# Reading side-chain swaps in a minibinder against leucyl-tRNA synthetase

The target is leucyl-tRNA synthetase from Bifidobacterium.

Target sequence: MSQPSRLACQLVDLRDESSCVRCGKYLLGRPASRHHRKRRSQASRSEVHSPSNLIDLCGTGTTGCHGWVHAHPEEAREYGWLLRSTDSPERTPMLHALYEWVLLDDQGHVEIIEANERKALI

Starting binder: MSAVEEIKEAIKELPPELRELLKKLRKEVLEEIKKAGGKSAIRSPGYLAAKRRFLRAYGEYSEAKAPVMVEFFRLLRTDPDPEKLIEEIFSQ

Predicted structure:
């Protein structure tokens, strides 16, 4: 399985301030993952390891917010932490603990989205 | 339950350390609103530092409810009257 480039990992960690995008915890010194929003098996070669498809989450496997996202796929999709195969990472909003609702680009930037009361909490 | 009601419930249950961090955050938000003459993106370095301190501690306390606090921060930035929002949330 291919891995994200060192540059992509650095862009993601800088963008997310080495913090979990779901709960806001600082991740240095604890188990953490760079989570693929769209699954590797479903993503195109150009998007699979793009910064817009990668987000920092605490935990690994079944632990922390990484474990939560995989255990609650419907809710995770509502927040943009998990994507359907037909979703574009760059065009699918995501709830980010540090910035709230954002779009992510392939250069490690966030665009804060101001348009919503649409998000009901679960 | 509405987002505001969920935020109020979460705040009621905060342990003392988080409550102190939230007081510091509230102070930074009110100062920024005052300087800006109203609403708008709350983005000062002081606010951002206080927000990160609170969220990092809150995430240790409750991963499950952390998105409720993230919604609070979204409302602070997007509400047309953030001072009144703060008043409502901290009432009681």
């Amino acid at each position: 399985m291919s891995q994200p480039s060192r540059l992509a990992c650095q862009l993601v960690d800088l963008r997310d301030e080495s913090s979990c995008v779901r709960c806001g915890k600082y991740l240095l010194g604890r188990p953490a993952s760079r989570h693929h929003r769209k699954r590797r098996s479903q993503a195109s070669r150009s998007e699979v390891h793009s910064p817009s498809n990668l987000i920092d989450l605490c935990g690994t496997g079944t632990t922390g917010c990484h474990g939560w996202v995989h255990a609650h796929p419907e809710e995770a999709r509502e927040y943009g932490w998990l994507l359907r195969s037909t979703d574009s990472p760059e065009r699918t909003p995501m709830l980010h603990a540090l910035y709230e609702w954002v779009l992510l680009d392939d250069q490690g930037h966030v665009e804060i989205i101001e348009a919503n009361e649409r998000k009901a909490l679960i | 339950m509405s987002a505001v009601e969920e935020i109020k419930e979460a705040i009621k249950e905060l342990p003392p350390e988080l409550r102190e961090l939230l007081k510091k955050l509230r102070k930074e938000v009110l100062e920024e609103i005052k300087k800006a003459g109203g609403k708008s993106a709350i983005r000062s370095p002081g606010y951002l530092a206080a927000k990160r301190r609170f969220l990092r501690a809150y995430g240790e306390y409750s991963e499950a409810k952390a998105p409720v606090m993230v919604e609070f921060f979204r409302l602070l930035r997007t509400d047309p009257d953030p001072e009144k929002l703060i008043e409502e949330i901290f009432s009681q």

All structures and binding changes here are computed predictions, not measurements.

## A64S, P67Q, F73R

Problem: True or false: with these swaps, the binder is predicted to bind less well than the starting design.

Solution: True, far less well, so the start remains the current lead. The binder docks differently: its position 73 leaves target Glu100, and both Gln67 and Arg73 hydrogen-bond to target Arg22. New hydrogen bonds need not mean a better interface.

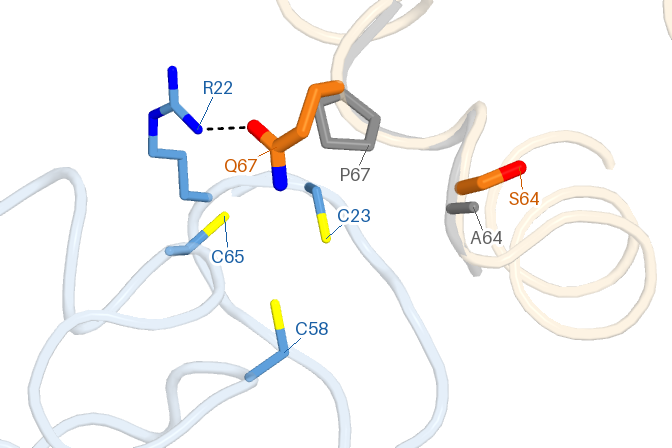
P67Q and A64S near target Arg22, old binder overlaid on the new pose, with old side chains gray, new ones orange and target residues blue. These views use one predicted model apiece and draw its polar contacts as dashes; the discussion ignores those that don't recur across predictions.

## E63Q, F73I, R77Q

Problem: Is this candidate predicted to bind more strongly than the current lead?

Solution: No, much more weakly, with no reliable placement. In the lead, binder Glu63 and Arg77 form salt bridges with target Lys25 and Glu100, and binder Phe73 rests against Glu100. Neutralizing both charges while removing the ring plausibly loosens two anchors.

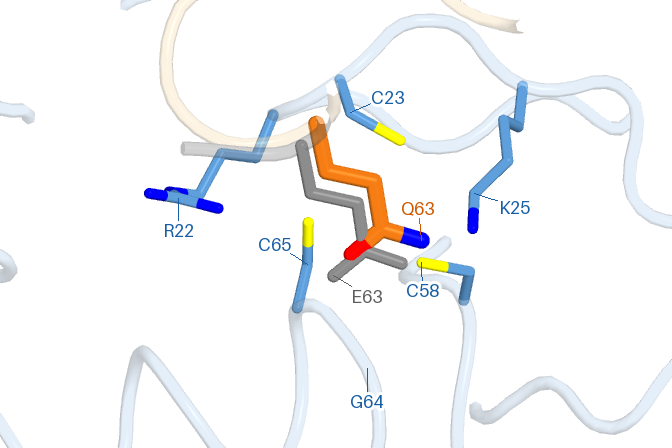
E63Q overlaid on the lead's pose, near target Lys25 and Cys65.

## E60D, V68T, F73K

Problem: Would adopting this candidate improve our hit?

Solution: No, it is a large predicted setback, and its pose is uncertain. Shortening binder Glu60 may strain its salt bridge to target Arg30, while lysine replaces the ring lying against target Glu100. Binder Val68 has no steady contact to lose.

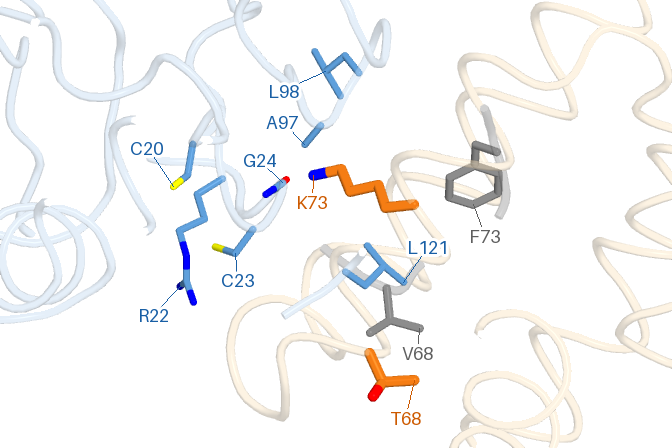
F73K and V68T overlaid on the lead's pose, with target Arg22 and Ala97.

## R52M, R56K, R74N

Problem: Do these swaps make the modelled binder stickier?

Solution: No, far less sticky, with no dependable pose. In the lead, Arg52 pairs with target Glu17, Arg56 meets target Ser19 and Tyr26, and Arg74 lies against target Glu100 and Trp101. Every replacement lacks arginine's flat, hydrogen-bonding tip, but the blame cannot be divided.

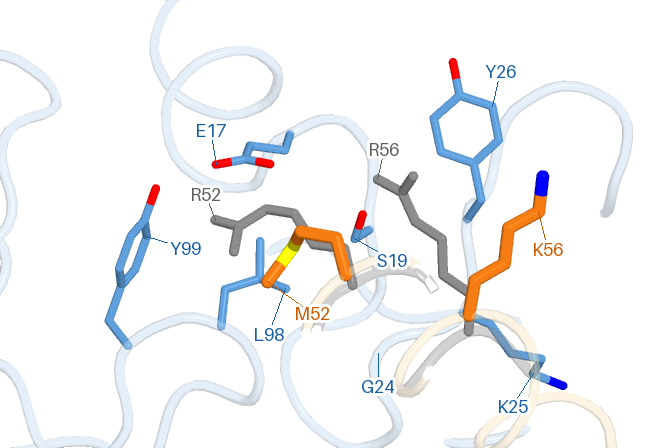
R56K and R52M overlaid on the lead's pose, near target Glu17 and Tyr26.

## E6M, A66S

Problem: Should this pair be avoided?

Solution: Yes, predicted binding drops sharply, leaving the docking unresolved. Binder Ala66 sits against target Cys23, where a polar hydroxyl may fit poorly. Binder Glu6 only grazes target Ile122, making its swap the less likely cause.

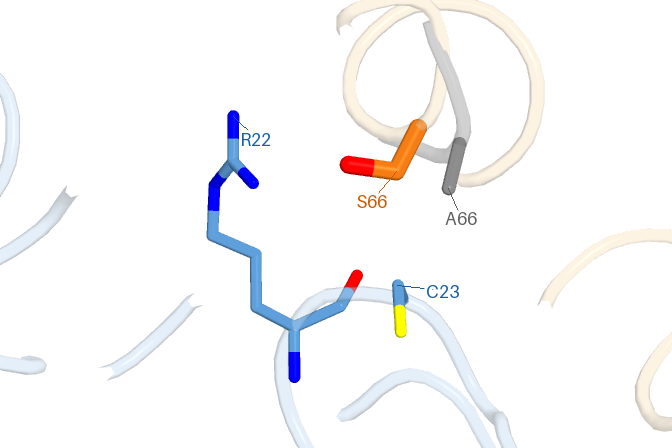
A66S overlaid on the lead's pose, beside target Arg22 and Cys23.

## R52K, P67Y

Problem: How would you rate these swaps for binding?

Solution: Very harmful, the prediction suggests, and no clear pose emerges. Lysine keeps binder Arg52's charge but may reach target Glu17 less well. Tyrosine may be too bulky where binder Pro67 meets target Arg22.

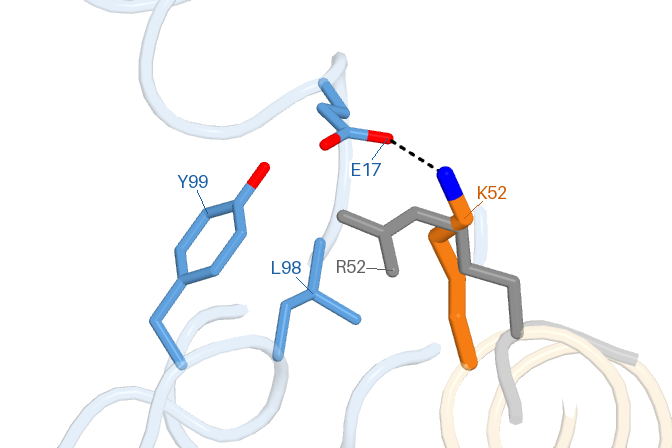
R52K near target Glu17, Leu98 and Tyr99.

## R43K, R56G, E60G

Problem: True or false: this candidate is predicted to bind less well than the current lead.

Solution: False; it does about as well, and the lead stays. The glycines give up contacts with target Ser19, Tyr26, Lys25 and Arg30. However, the binder shifts, bringing its Lys43 against target Ile112 and its Ile42 against target Tyr99, Glu100 and Ile112, which may compensate.

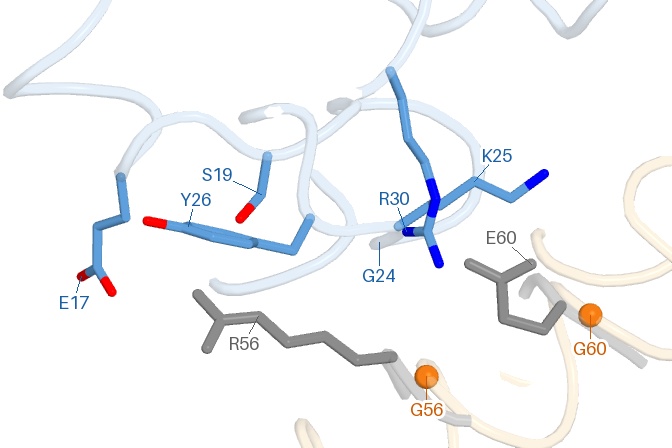
R56G and E60G near target Ser19, Tyr26 and Arg30.

## L55M, A66L

Problem: Is this candidate a stronger predicted binder than the current lead?

Solution: No, far weaker, and it cannot be placed with confidence. Leucine may overfill the space between binder position 66 and target Cys23. Since serine there also accompanies a loss, that spot seems to suit something small and nonpolar. Binder Leu55 only brushes the target.

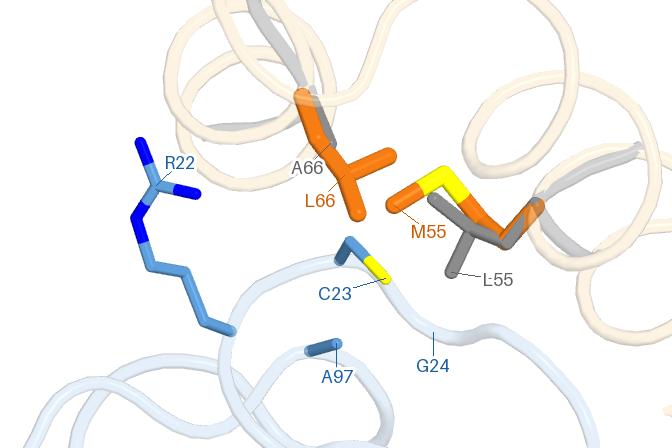
A66L and L55M overlaid on the lead's pose, near target Cys23 and Ala97.

## G59M, E60D

Problem: Would trading the current lead for this candidate improve our hit?

Solution: No, a major setback is predicted, without a settled pose. Binder Gly59 skims target Cys23 and Lys25, perhaps leaving no room for methionine. Binder Asp60 may also fall short of target Arg30, although that bridge proved dispensable in the shifted glycine candidate.

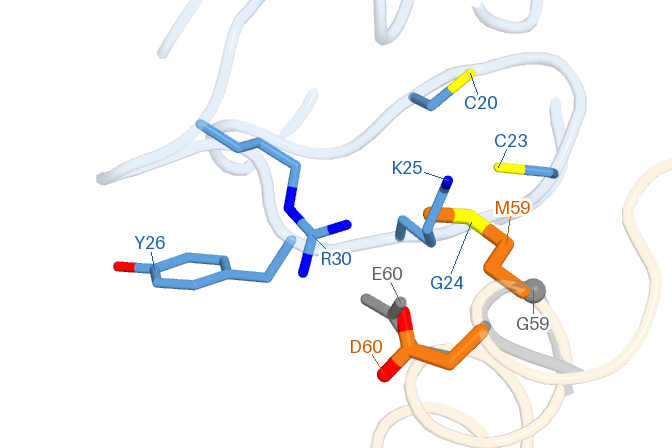
G59M and E60D overlaid on the lead's pose, near target Lys25 and Arg30.

## E20A, K51R, E63D

Problem: Do these swaps make the binder stickier in the model?

Solution: No, much less sticky, and its placement is doubtful. In the lead, Lys51 engages target Glu100 and the Leu98 backbone, while Glu63 lies along target Cys23 and Cys65 and pairs with Lys25. Both swaps preserve charge, so length and shape probably matter. Binder Glu20 has no lasting contact.

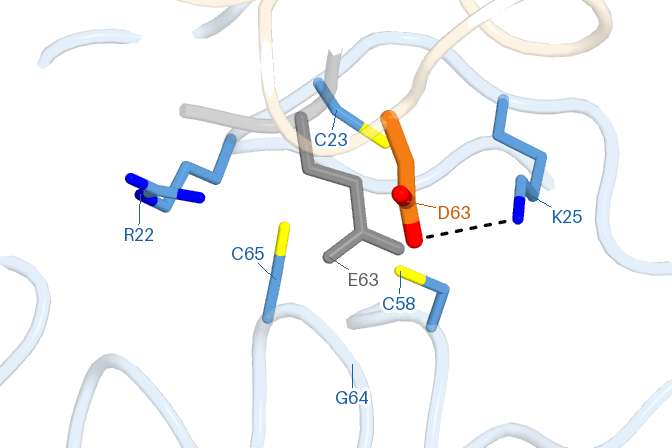
E63D near target Cys23, Lys25 and Cys65.

## A64D, E83K

Problem: Should this pair be avoided?

Solution: No, it boosts predicted binding and becomes the current lead. Binder Ala64 hardly reaches target Arg22, whereas the negative Asp64 forms a salt bridge with it. That is the likeliest explanation, though binder Lys83, off the interface, could contribute.

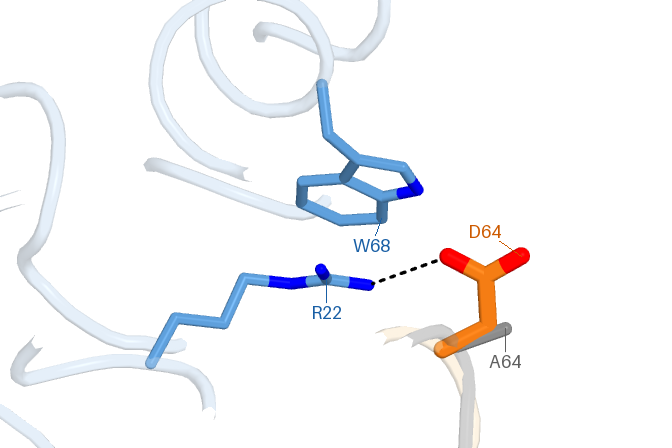
A64D near target Arg22 and Trp68.

## Y58Q, R74H

Problem: How do these swaps rate for binding?

Solution: Most likely neutral, by prediction, so neither is kept. Binder His74 retains arginine's packing against target Glu100 and Trp101 and adds a hydrogen bond to the Ala115 backbone. Binder Gln58 just grazes target Cys23. Losses elsewhere, including binder Lys51's bond to target Leu98, may cancel the gains.

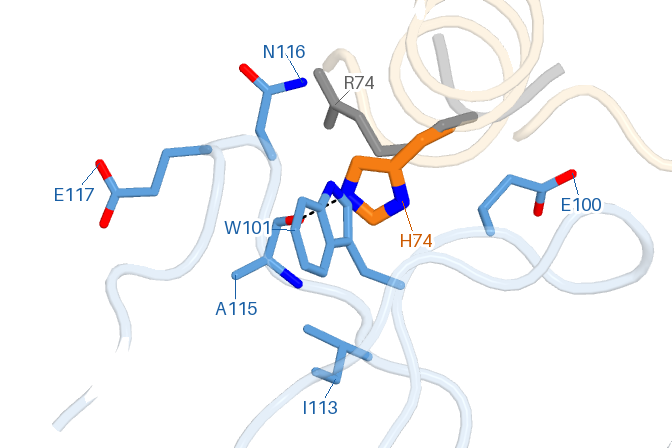
R74H near target Glu100, Trp101 and Ala115.

## L55M, S62D, R74H

Problem: True or false: with these swaps, predicted binding falls below the current lead's.

Solution: False; it improves, and all three carry forward. Binder Met55 touches target Gly24 and Ala97 more lightly than leucine does, Asp62 makes no steady contact, and His74 keeps the existing packing. These local contacts explain little. Elsewhere, binder Arg56 and Arg77 gain hydrogen bonds to the target backbone at Glu17 and Ile113, suggesting better overall seating.

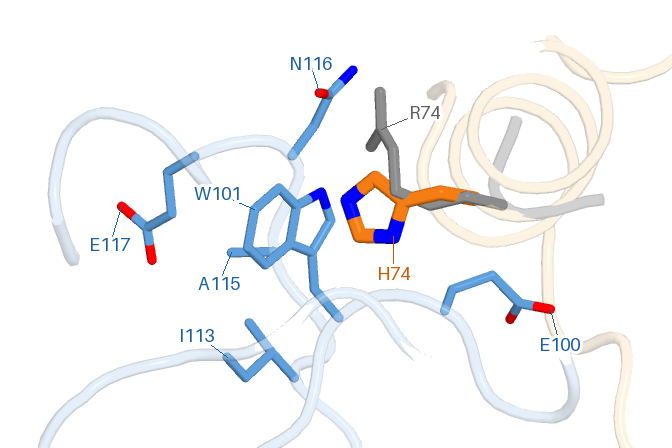
R74H with target Glu100, Trp101 and Ile113.

## M55L, E63D, D64P

Problem: Is this candidate expected to bind more strongly than the current lead?

Solution: No, far more weakly. Binder positions 63 and 64 lose their salt bridges to target Lys25 and Arg22, the pose shifts, and binder Arg56 releases target Glu17 and Ser19. Restoring binder Leu55, present in earlier leads, seems the least likely cause.

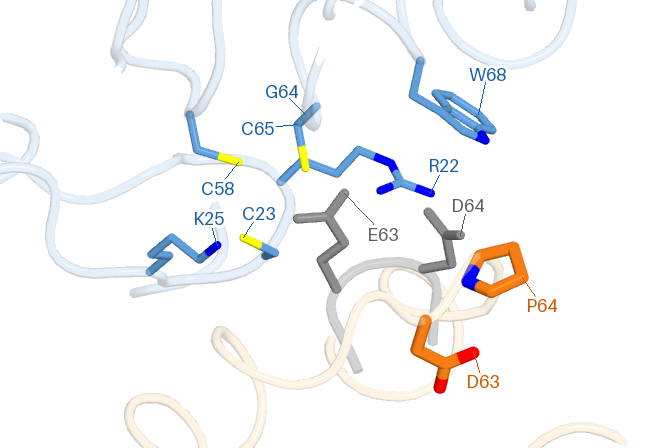
E63D and D64P near target Arg22 and Lys25.

## I42F, V70T, I86L

Problem: Would moving to this candidate improve our hit?

Solution: Yes, it is a predicted improvement and becomes the current lead. Binder Thr70, similar in shape to valine, keeps the packing against target Leu95, Ala97 and Glu100. Binder Phe42 and Leu86 make no steady contact. New hydrogen bonds join binder His74 to target Ala115 and binder Thr78 to target Asn116, but no single swap can claim them.

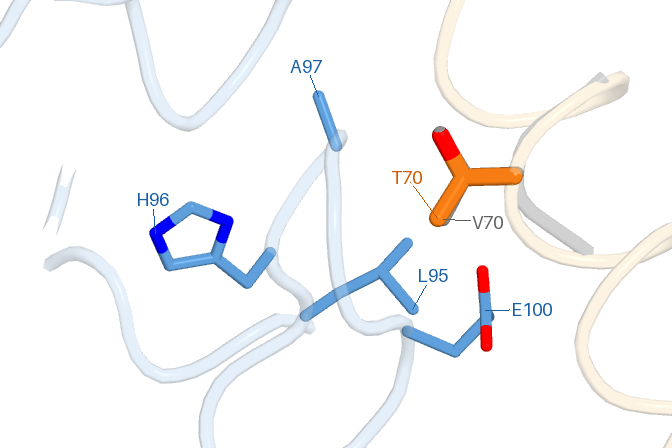
V70T near target Leu95, Ala97 and Glu100.

## R52V, P67Y, T70Q

Problem: Do these swaps make the modelled binder stickier?

Solution: No, far less sticky, with no trustworthy pose. Valine cannot reproduce binder Arg52's salt bridge to target Glu17. The larger tyrosine and glutamine may crowd the places where binder Pro67 now meets target Trp81 and binder Thr70 meets target Leu95.

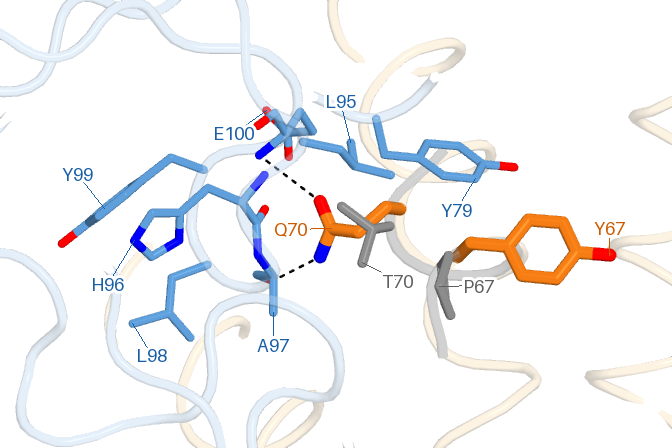
T70Q and P67Y overlaid on the lead's pose, near target Tyr79 and Leu95.

## M55A, D64M, E71Q

Problem: Should this combination be avoided?

Solution: Yes, predicted binding drops steeply. Binder Met64 loses the salt bridge to target Arg22, and binder Gln71 leaves target Leu95, Trp101 and Arg118. Binder Ala55 lands against target Leu14 in a different pose, suggesting that the old anchors no longer hold.

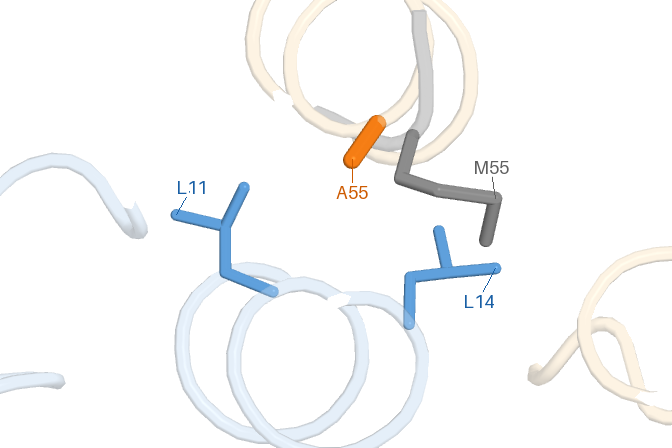
M55A near target Leu11 and Leu14, old binder overlaid on the new pose.

## A3D, R56H, G59Q

Problem: How would you rate these swaps for binding?

Solution: Very harmful, by prediction. Binder His56 loses arginine's contacts with target Glu17, Ser19 and Tyr26, while position 3 stays off the interface. Binder Gln59 presses against target Cys23 and Lys25, possibly displacing binder Glu60 from the latter. Losing Arg56 was tolerated earlier alongside new packing, so its value seems to depend on context.

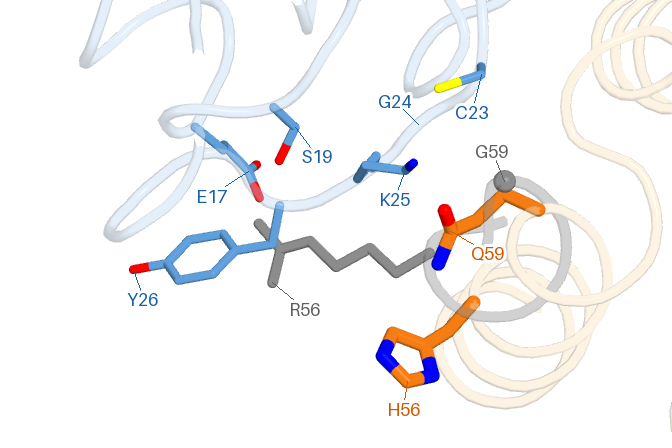
R56H and G59Q near target Glu17, Lys25 and Tyr26.

## What this target wants

The best design carries I42F, L55M, S62D, A64D, V70T, R74H, E83K and I86L, and is predicted to bind far better than the start.

Final binder: MSAVEEIKEAIKELPPELRELLKKLRKEVLEEIKKAGGKSAFRSPGYLAAKRRFMRAYGEYDEDKAPVMTEFFHLLRTDPDPKKLLEEIFSQ

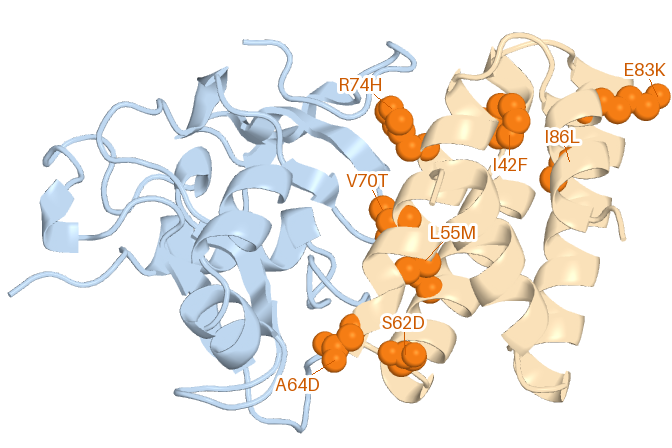
The final complex, target pale blue and binder pale orange, with changed side chains as orange spheres.

The predictions favor matched charges along the binder's fourth and fifth helices. Acidic binder Glu60, Glu63 and Asp64 face target Arg30, Lys25 and Arg22, respectively. Basic binder Arg52 and Arg56 face target Glu17, while binder Lys51 and Arg77 face target Glu100.

Between these anchors, they favor compact binder residues: Gly59 and Ala66 by target Cys23, Pro67 by target Trp81, and Thr70 by target Leu95. Binder Glu71, Phe73, His74 and Thr78 extend the interface through packing and hydrogen bonds around target Glu100, Trp101, Ala115 and Asn116.

Although every swap comes with others, the predictions argue against enlarging the compact positions, shortening binder Glu63, or removing salt bridges without compensating contacts. Preserving charge alone appears insufficient, because a side chain must also reach its partner.